# Minibinder replacements against a Neptunomonas receiver domain

The target was a response regulator receiver domain-containing protein from Neptunomonas.

Target sequence: MNNTLLIVDDSRVSRMILSKVFSSLASDWTVIEAENGEGAIQQAEKHQPSLIIMDLNMPLLNGLDAALILKPKMPNTTFVILTADIQESSKAKVNSLGIHFIEKPITESVVQQALEFWSTEHV

Starting binder: QSSREERRQEIEEYLAQLLELLEEFEEIQEEMDEDGDSAEDIRENAEIIYEIKREIYQVKEQLKAFDQ

The two are predicted to dock like this:
């Protein structure tokens, strides 16, 4: 039916901004949310989202850890991690798994990049 | 990412989004006060406004350091 976006961020304000910007660019998507990595796993397993946009910095189970758990289980889902600081060291191991990184802050360009990763993977 | 100027513009765009969001919730707050909504709902909306203002403050501090 419609594509589903899962937003994962422990900041309510960040989720509101991302949801607002995303809906302006892709208004026919369903948007669901999680506040942490454990919630992301539960929501992703239940709803099988087309795209997950996930903040890197979360306590206990961070965004990279959650993506590494979910990616093998969900080969048709596009994974995007948002990071405050895009450094070479955190990218090196995960690039082979098809997990994408985009630098914050959340802007229209960031959301467009995430959608482009999705559209490229879902020809 | 990119040049210092491009990074600054990205931060300013995010600030503009926060200011727009703040305006939306402040309008909701005014309507709640006029309509006599419950104290719990009014307090919850005020908490959201506070969170947005706190983020705006942090972003404005980022921009000041950026312009140094």
């Amino acid at each position: 039916m419609n594509n589903t976006l899962l937003i994962v961020d422990d900041s309510r304000v960040s989720r509101m901004i991302l949801s607002k910007v995303f809906s302006s660019l892709a208004s026919d998507w369903t948007v669901i949310e999680a506040e942490n990595g454990e919630g992301a796993i539960q929501q992703a397993e239940k709803h099988q989202p087309s795209l997950i946009i996930m903040d890197l910095n979360m306590p206990l189970l961070n965004g990279l850890d959650a993506a590494l758990i979910l990616k093998p289980k969900m080969p048709n889902t596009t994974f995007v991690i948002l990071t405050a600081d895009i450094q070479e060291s955190s990218k090196a191991k995960v690039n082979s798994l098809g997990i994408h990184f985009i630098e914050k802050p959340i802007t229209e360009s960031v959301v467009q990049q995430a959608l482009e990763f999705w559209s490229t993977e879902h020809v | 990412q990119s040049s210092r100027e491009e990074r600054r513009q990205e931060i300013e765009e995010y600030l503009a989004q926060l200011l727009e969001l703040l305006e939306e919730f402040e309008e909701i707050q005014e309507e709640m006060d006029e309509d006599g909504d419950s104290a719990e709902d009014i307090r919850e909306n005020a908490e959201i406004i506070y969170e947005i203002k706190r983020e705006i403050y942090q972003v404005k501090e980022q921009l000041k350091a950026f312009d140094q």

All structures and binding effects described here were predicted by computation, and none was measured in an experiment.

1. Tyr14→Val, Gln17→Phe and Ile48→Gln gave a large predicted loss against the starting binder, which remained the parent. In the parent, Tyr14 lay against target Ile17, Pro105 and Ile106, Gln17 against target Ile17 and Val21, and Ile48 against target Arg12 and Met16. The mutant could not be placed reliably. A much smaller residue at 14 and a polar one at 48 may have left this mostly nonpolar surface poorly covered.

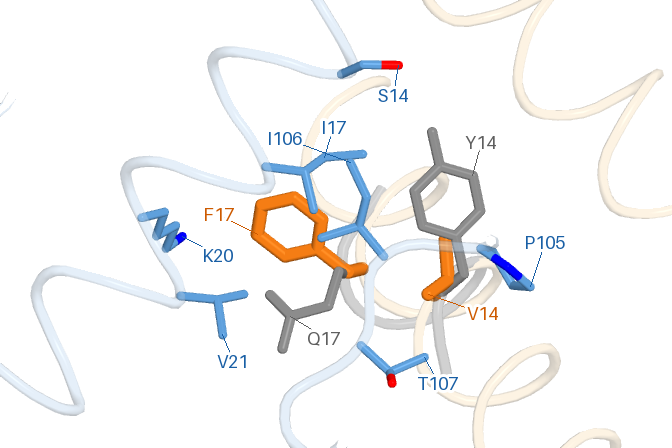
Tyr14→Val and Gln17→Phe, with old side chains in gray, new ones in orange, and target residues including Ile17, Val21 and Pro105 in blue. The close-ups each come from a single predicted structure, whose polar contacts are dashed; the text counts only contacts that most of the models share.

2. Gln1→Ser, Glu10→Ala and Ile28→Lys produced a predicted gain, and this mutant became the parent. Binder positions 1 and 28 had no consistent contact before or after. Ala10, on the first helix, rested on target Pro105 as glutamate had. Alanine favors helices and avoids holding a charge against the proline ring, which may have helped, but its share could not be isolated.

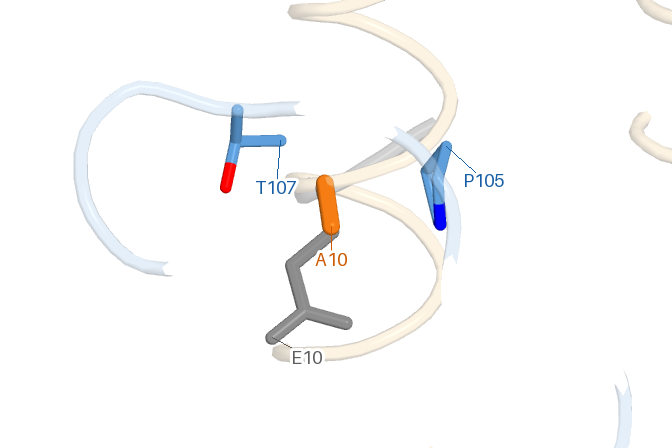
Glu10→Ala beside target Pro105 and Thr107.

3. With Leu21→Tyr, Glu24→Asp and Glu44→Lys, the predicted loss was large. Tyr21 kept leucine's contacts with target Met16 and Ile17, reached Lys20 and hydrogen-bonded to the Met16 backbone. Asp24 lost a faint contact with target Lys20, and Lys44 gave up a salt bridge to target Arg12. Binder Gln17, Ile48 and Glu55 also lost packing. Repulsion near the arginine and a disturbed fit may have outweighed the added contacts.

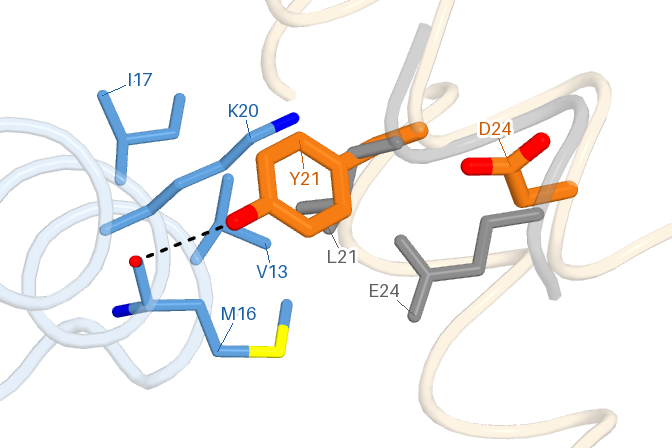
Leu21→Tyr and Glu24→Asp with target Met16, Ile17 and Lys20.

4. Phe25→Met, Glu51→Tyr and Glu55→Phe led to a large predicted loss. The parent's Phe25 had covered target Met16, Glu51 had formed a salt bridge with target Arg12, and Glu55 had leaned on target Val13. No dependable arrangement emerged for the mutant. Trading acids for bulky rings on the second helix plausibly removed attraction to the arginine and crowded its surroundings.

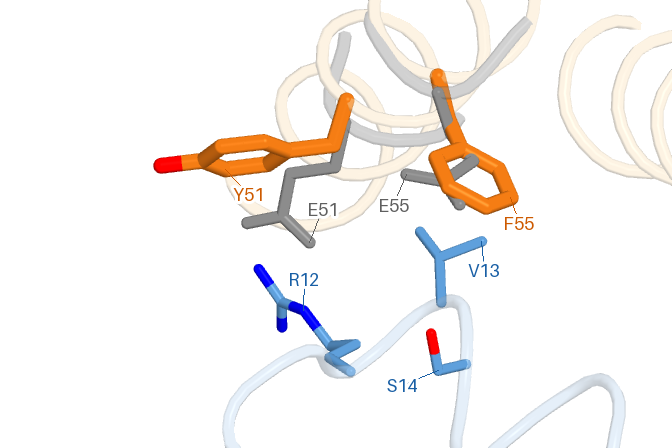
Glu55→Phe and Glu51→Tyr, overlaid on the parent's pose, near target Arg12, Val13 and Ser14.

5. Ser2→Met, Ile11→Thr and Gln17→Tyr brought a predicted gain and were carried forward in the new parent. Met2 reached target Glu103 from a loop where serine had made no lasting contact. Tyr17 spanned target Ile17 and Val21, whereas the previous parent's glutamine met only Ile17, and Thr11 drew back from target Pro105. Binder Glu24 gained a salt bridge to target Lys20 and Glu51 added packing on target Arg12, while binder Leu21 and Glu55 loosened from target Ile17 and Val13, respectively. Broader nonpolar coverage by the tyrosine ring was one possible contributor.

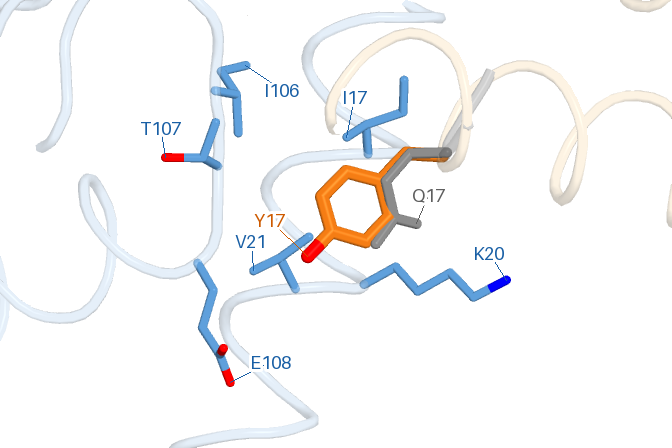
Gln17→Tyr among target Ile17, Lys20, Val21 and Ile106.

6. Glu20→Ile, Ile52→Asn and Glu55→Arg resulted in a predicted loss. Binder position 20 stayed clear of the target. Asn52 only grazed target Val13, where isoleucine had packed, and Arg55 lost glutamate's light contacts with target Ser11, Val13 and Ser14. Target Arg12 also lost its salt bridge to binder Glu44 and its packing with Glu51. A polar amide was probably a poor partner for valine, although all three replacements could have mattered.

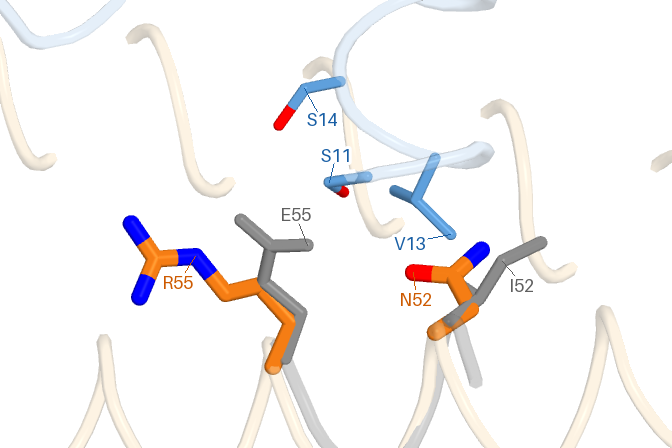
Glu55→Arg and Ile52→Asn facing target Ser11, Val13 and Ser14.

7. For Leu18→Phe, Glu47→Asp and Glu51→Trp, a large loss was predicted. Leu18 had sat against target Ile17, and both glutamates had formed salt bridges with target Arg12. The mutant's position on the target was uncertain. Tryptophan could not supply a negative charge, aspartate had less reach, and phenylalanine may have been too large for leucine's space.

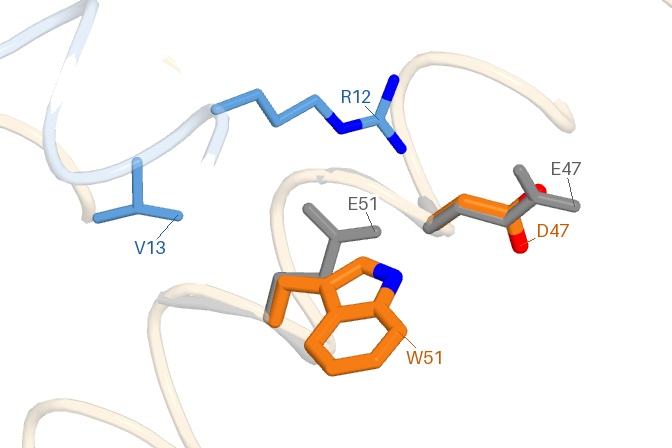
Glu51→Trp and Glu47→Asp, superimposed on the parent's pose, with target Arg12 and Val13.

8. The mutant carrying Ala10→Tyr, Glu24→Met and Glu51→Ile showed a large predicted loss. It yielded no trustworthy complex, so only the old contacts could be read. Ala10 had fitted against target Pro105, while Glu24 and Glu51 had paired with target Lys20 and Arg12. Nonpolar side chains could not replace those salt bridges, and extra bulk beside the proline may have added to the cost.

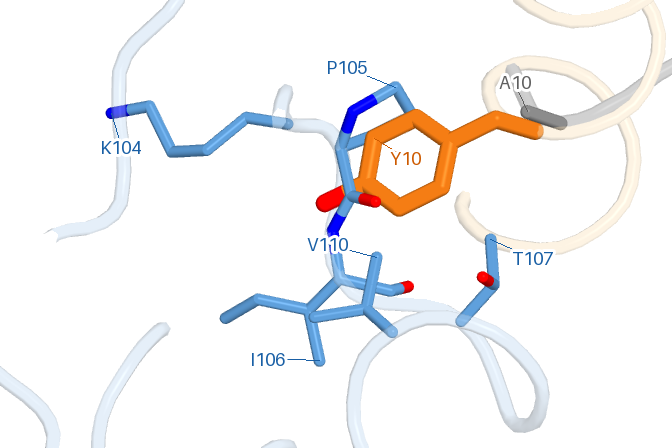
Ala10→Tyr, laid onto the parent's pose, near target Lys104, Pro105 and Thr107.

9. Glu44→Asp, Glu47→Gln and Val59→Thr left predicted binding about the same, and the parent was kept. Asp44 preserved the salt bridge to target Arg12, whereas Gln47 merely brushed that residue. Binder position 59 made no regular contact in either form. The charge at 47 seemed dispensable while positions 44 and 51 stayed acidic.

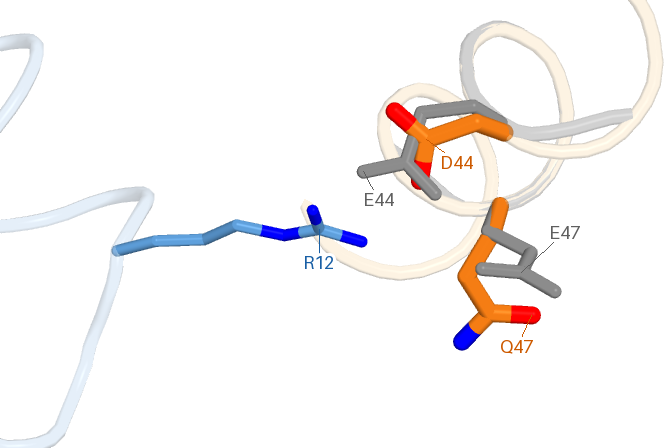
Glu44→Asp and Glu47→Gln around target Arg12.

10. Arg7→Leu, Asp37→Ala and Tyr57→Gly made little predicted difference and were not retained. Leu7 gave up arginine's salt bridge to target Glu103 and only skimmed target Lys104 and Pro105. Binder positions 37 and 57 remained outside the interface. Binder Met2 gained a backbone hydrogen bond to target Glu103, so the missing bridge may have been either compensated or of little value.

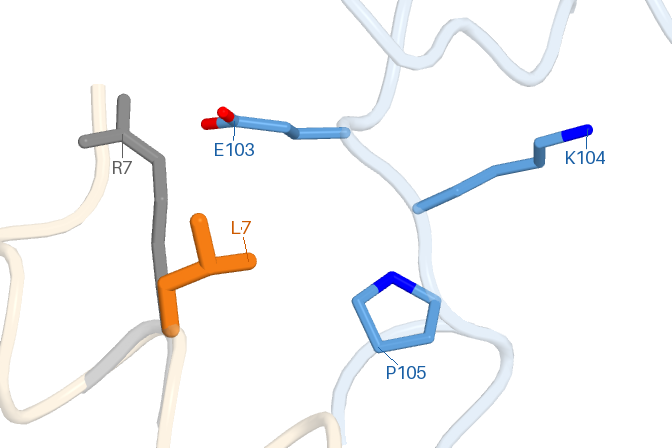
Arg7→Leu next to target Glu103, Lys104 and Pro105.

11. Leu18→Tyr, Glu44→Lys and Ile52→Met came out as a large predicted loss. Tyr18 still met target Ile17 and added Val13, and Met52 stayed on target Val13. Lys44, however, lost the salt bridge to target Arg12, and binder Glu51 no longer packed there. As in mutant 3, charge reversal beside the arginine was a likely cause, though a bulkier, more polar residue at 18 could also have hurt.

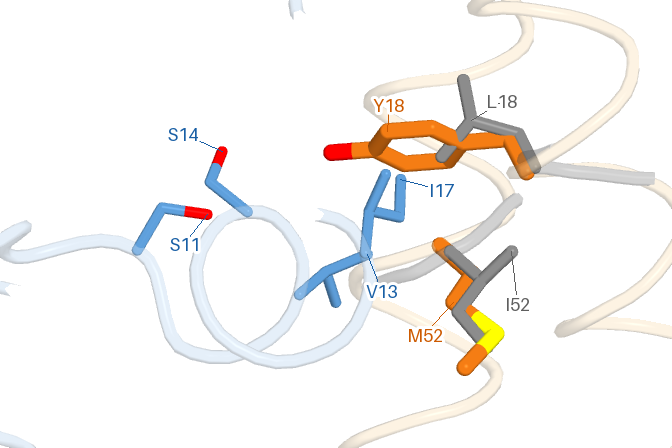
Leu18→Tyr and Ile52→Met with target Val13, Ser14 and Ile17.

12. After Tyr17→Phe, Leu18→Lys and Glu24→Gly, predicted binding suffered a large loss. The parent's Tyr17 had covered target Ile17 and Val21, Leu18 had shared target Ile17, and Glu24 had paired with target Lys20. No convincing binding mode was found. Phenylalanine removed only a hydroxyl, so the likelier problems were a lysine facing nonpolar surface and a glycine that removed a salt bridge and could weaken the helix.

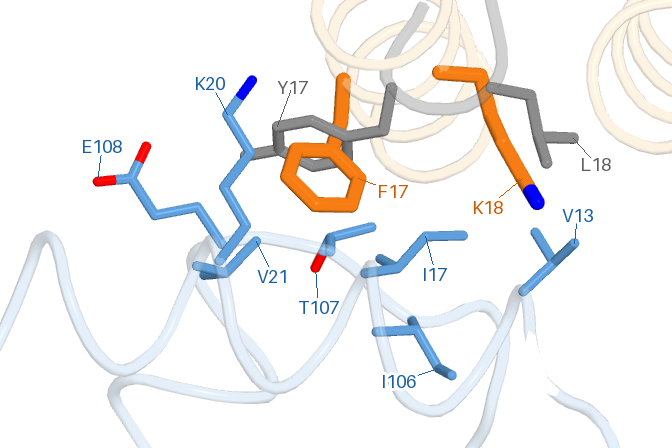
Tyr17→Phe and Leu18→Lys near target Val13, Ile17 and Val21.

13. Glu24→Tyr, Glu47→Gln and Glu55→Arg incurred a large predicted loss. Glu24 and Glu47 had bridged to target Lys20 and Arg12, and Glu55 had lightly touched target Ser11, Val13 and Ser14. The new contacts could not be assigned with confidence. Because Gln47 had been tolerated in mutant 9, suspicion fell on the other replacements, or on the combined removal of acids facing basic target residues.

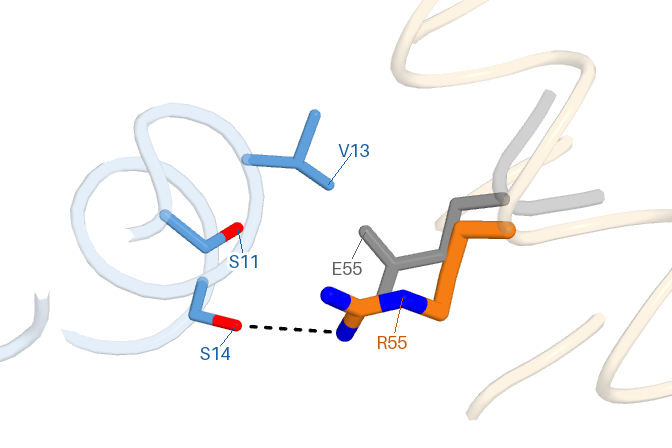
Glu55→Arg beside target Ser11, Val13 and Ser14.

14. With Tyr17→His, Phe25→Arg and Glu40→Ala, the prediction was essentially unchanged, and the parent stood. His17 held the contacts with target Ile17 and Val21, suggesting that a smaller ring could serve. Arg25 scarcely reached target Met16, which phenylalanine had covered, and position 40 stayed off the target. Binder Leu21 and Glu55 regained packing on target Ile17 and Val13, perhaps offsetting this and the looser fit of Glu51 against target Arg12.

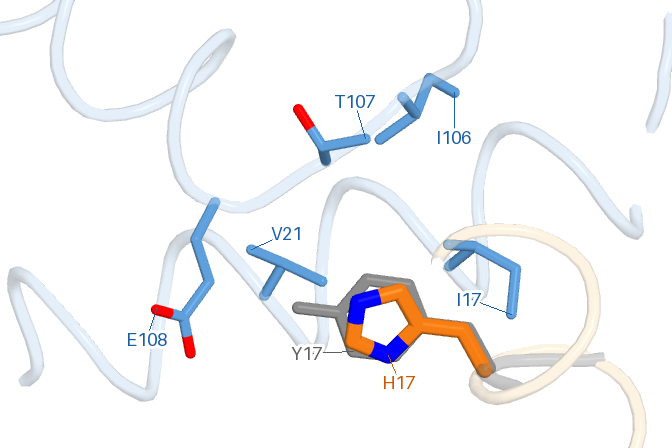
Tyr17→His among target Ile17, Val21 and Ile106.

15. Combining Ala10→Gln, Tyr14→Leu and Glu51→Arg caused a large predicted loss. The modelled complex was too uncertain to interpret. In the parent, Ala10 and Tyr14 shared target Pro105, Tyr14 also reached target Ile17 and Ile106, and Glu51 paired with target Arg12. Leucine may not have spanned the tyrosine's site, and arginine at 51 would be expected to repel the target's arginine.

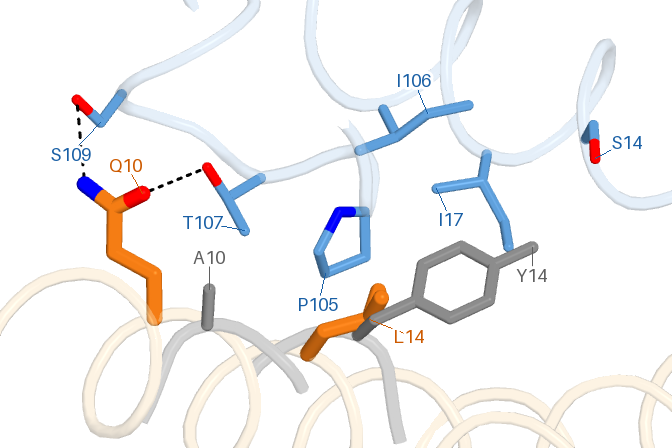
Tyr14→Leu and Ala10→Gln with target Ile17, Pro105 and Ile106.

16. Glu47→Gln, Ile52→Val and Glu61→Gln were about neutral for predicted binding and were not carried forward. Gln47 again traded the salt bridge with target Arg12 for a marginal contact. Val52 still packed against target Val13, and position 61 had no stable contact. A slightly smaller branched hydrophobe apparently sufficed at 52.

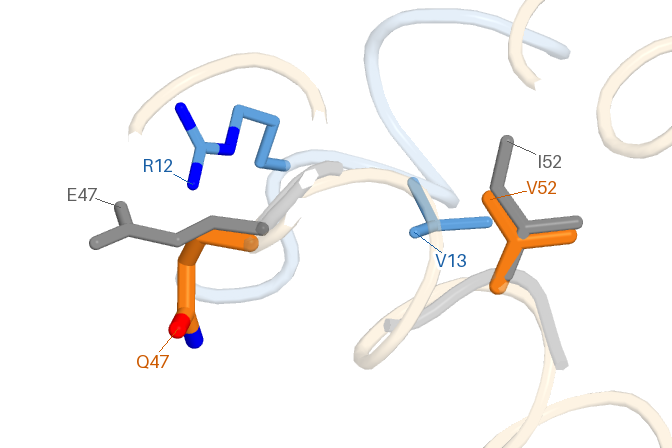
Ile52→Val and Glu47→Gln facing target Arg12 and Val13.

17. Arg7→Gly, Ile52→Leu and Glu55→Ile registered a predicted loss. Gly7 lost the salt bridge to target Glu103, though losing it had been tolerated in mutant 10. Leu52, Ile55 and binder Glu51 all packed on target Val13, while binder Leu21 and Ile48 came off target Met16 and Glu44 lost its bridge to target Arg12. Extra packing around the valine may have shifted the binder away from more useful contacts, and glycine may have loosened the first helix.

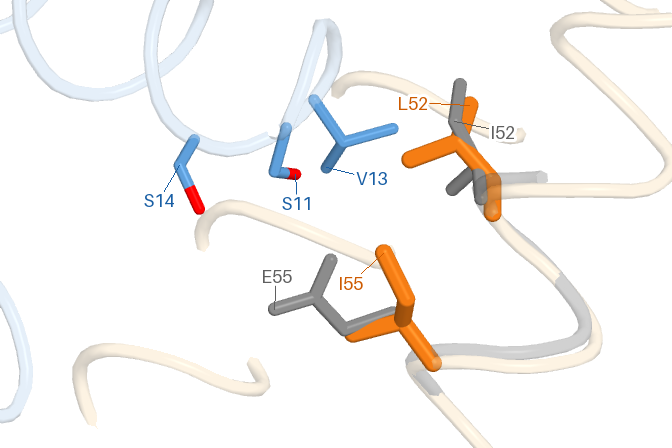
Glu55→Ile and Ile52→Leu near target Ser11, Val13 and Ser14.

18. Ala10→Tyr, Tyr14→Val and Tyr17→Leu together amounted to a large predicted loss. Tyr10 kept target Pro105 and added Thr107, and Leu17 maintained contact with target Ile17 and Val21. Val14 retained only target Pro105, losing Ile17 and Ile106, and binder Glu51 lost packing on target Arg12. Taken with mutants 1 and 15, this suggested that position 14 needed the reach of a large side chain, although it was never replaced alone.

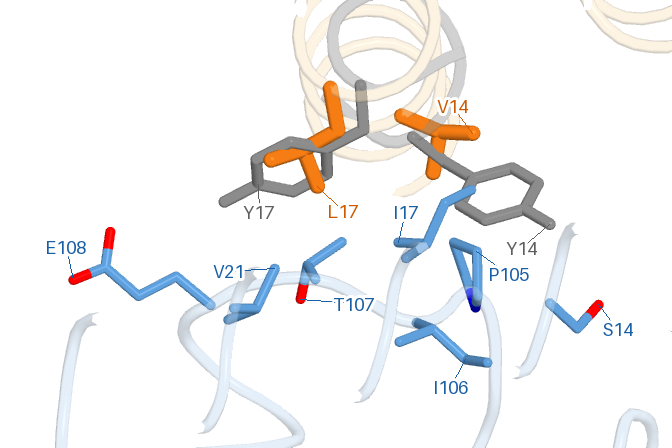
Tyr17→Leu and Tyr14→Val with target Ile17, Val21, Pro105 and Ile106.

19. For Glu13→Leu, Ile48→Trp and Glu51→Tyr, the outcome was a large predicted loss. Leu13 lost glutamate's packing on target Thr107 and its hydrogen bond to the target Glu108 backbone. Trp48 kept target Arg12 and Met16 and added Val13, while Tyr51 lay on Arg12 without a salt bridge. Binder Met2 and Glu55 gained contacts, but Arg7, Tyr14 and Tyr17 lost theirs with target Glu103, Ile106 and Val21, respectively. Besides the missing polar interactions, bulk on the second helix may have displaced the first.

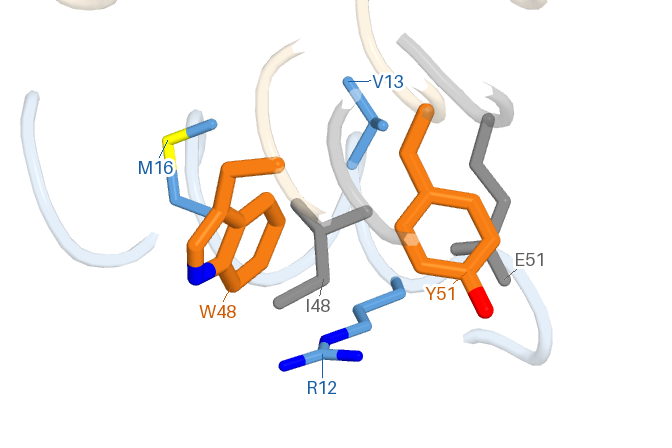
Ile48→Trp and Glu51→Tyr against target Arg12, Val13 and Met16.

The best design overall was mutant 5, a predicted gain over the start with a confidently modelled interface. It carried Gln1→Ser, Ser2→Met, Glu10→Ala, Ile11→Thr, Gln17→Tyr and Ile28→Lys.

Final binder: SMSREERRQATEEYLAYLLELLEEFEEKQEEMDEDGDSAEDIRENAEIIYEIKREIYQVKEQLKAFDQ

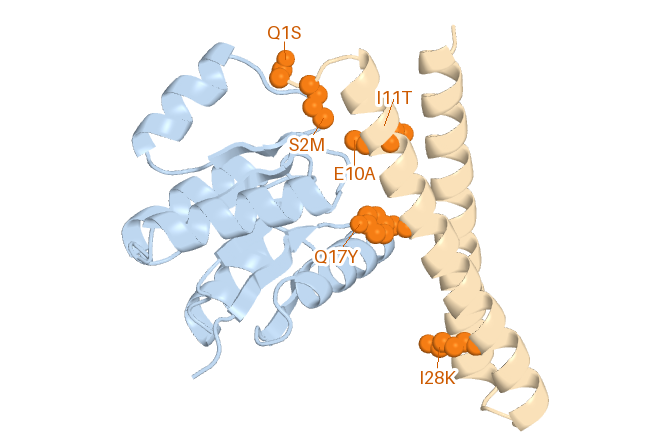
The whole final complex, with the target in pale blue, the binder in pale orange and side chains that differ from the start as orange spheres.

Because replacements always came in groups, the preferences at each position remained inferences. On the binder's first helix, the predictions favored broad coverage of the target's nonpolar surface: Tyr14 across target Ile17, Pro105 and Ile106, tyrosine or histidine at 17 over target Ile17 and Val21, Leu18 on target Ile17, and Leu21 on target Met16. They also favored a small Ala10 against target Pro105, Glu13 at the target Glu108 backbone, and Glu24 opposite target Lys20.

On the second helix, the predictions favored acids around target Arg12, particularly Glu51 and either glutamate or aspartate at 44. Beside these they favored moderate, branched hydrophobes, with Ile48 on target Arg12 and Met16 and isoleucine or valine at 52 on target Val13. Binder Arg7, Phe25 and Glu47 made contacts, but each could be replaced in a mutant with little predicted change.

The predictions argued against shrinking binder Tyr14, removing the acid at 24 or 51, placing positive charge at 44, 51 or 55, and putting bulky rings or polar groups at 18 or 48. Added packing repeatedly failed to rescue mutants that had lost the salt bridge from binder position 44 or 51 to target Arg12.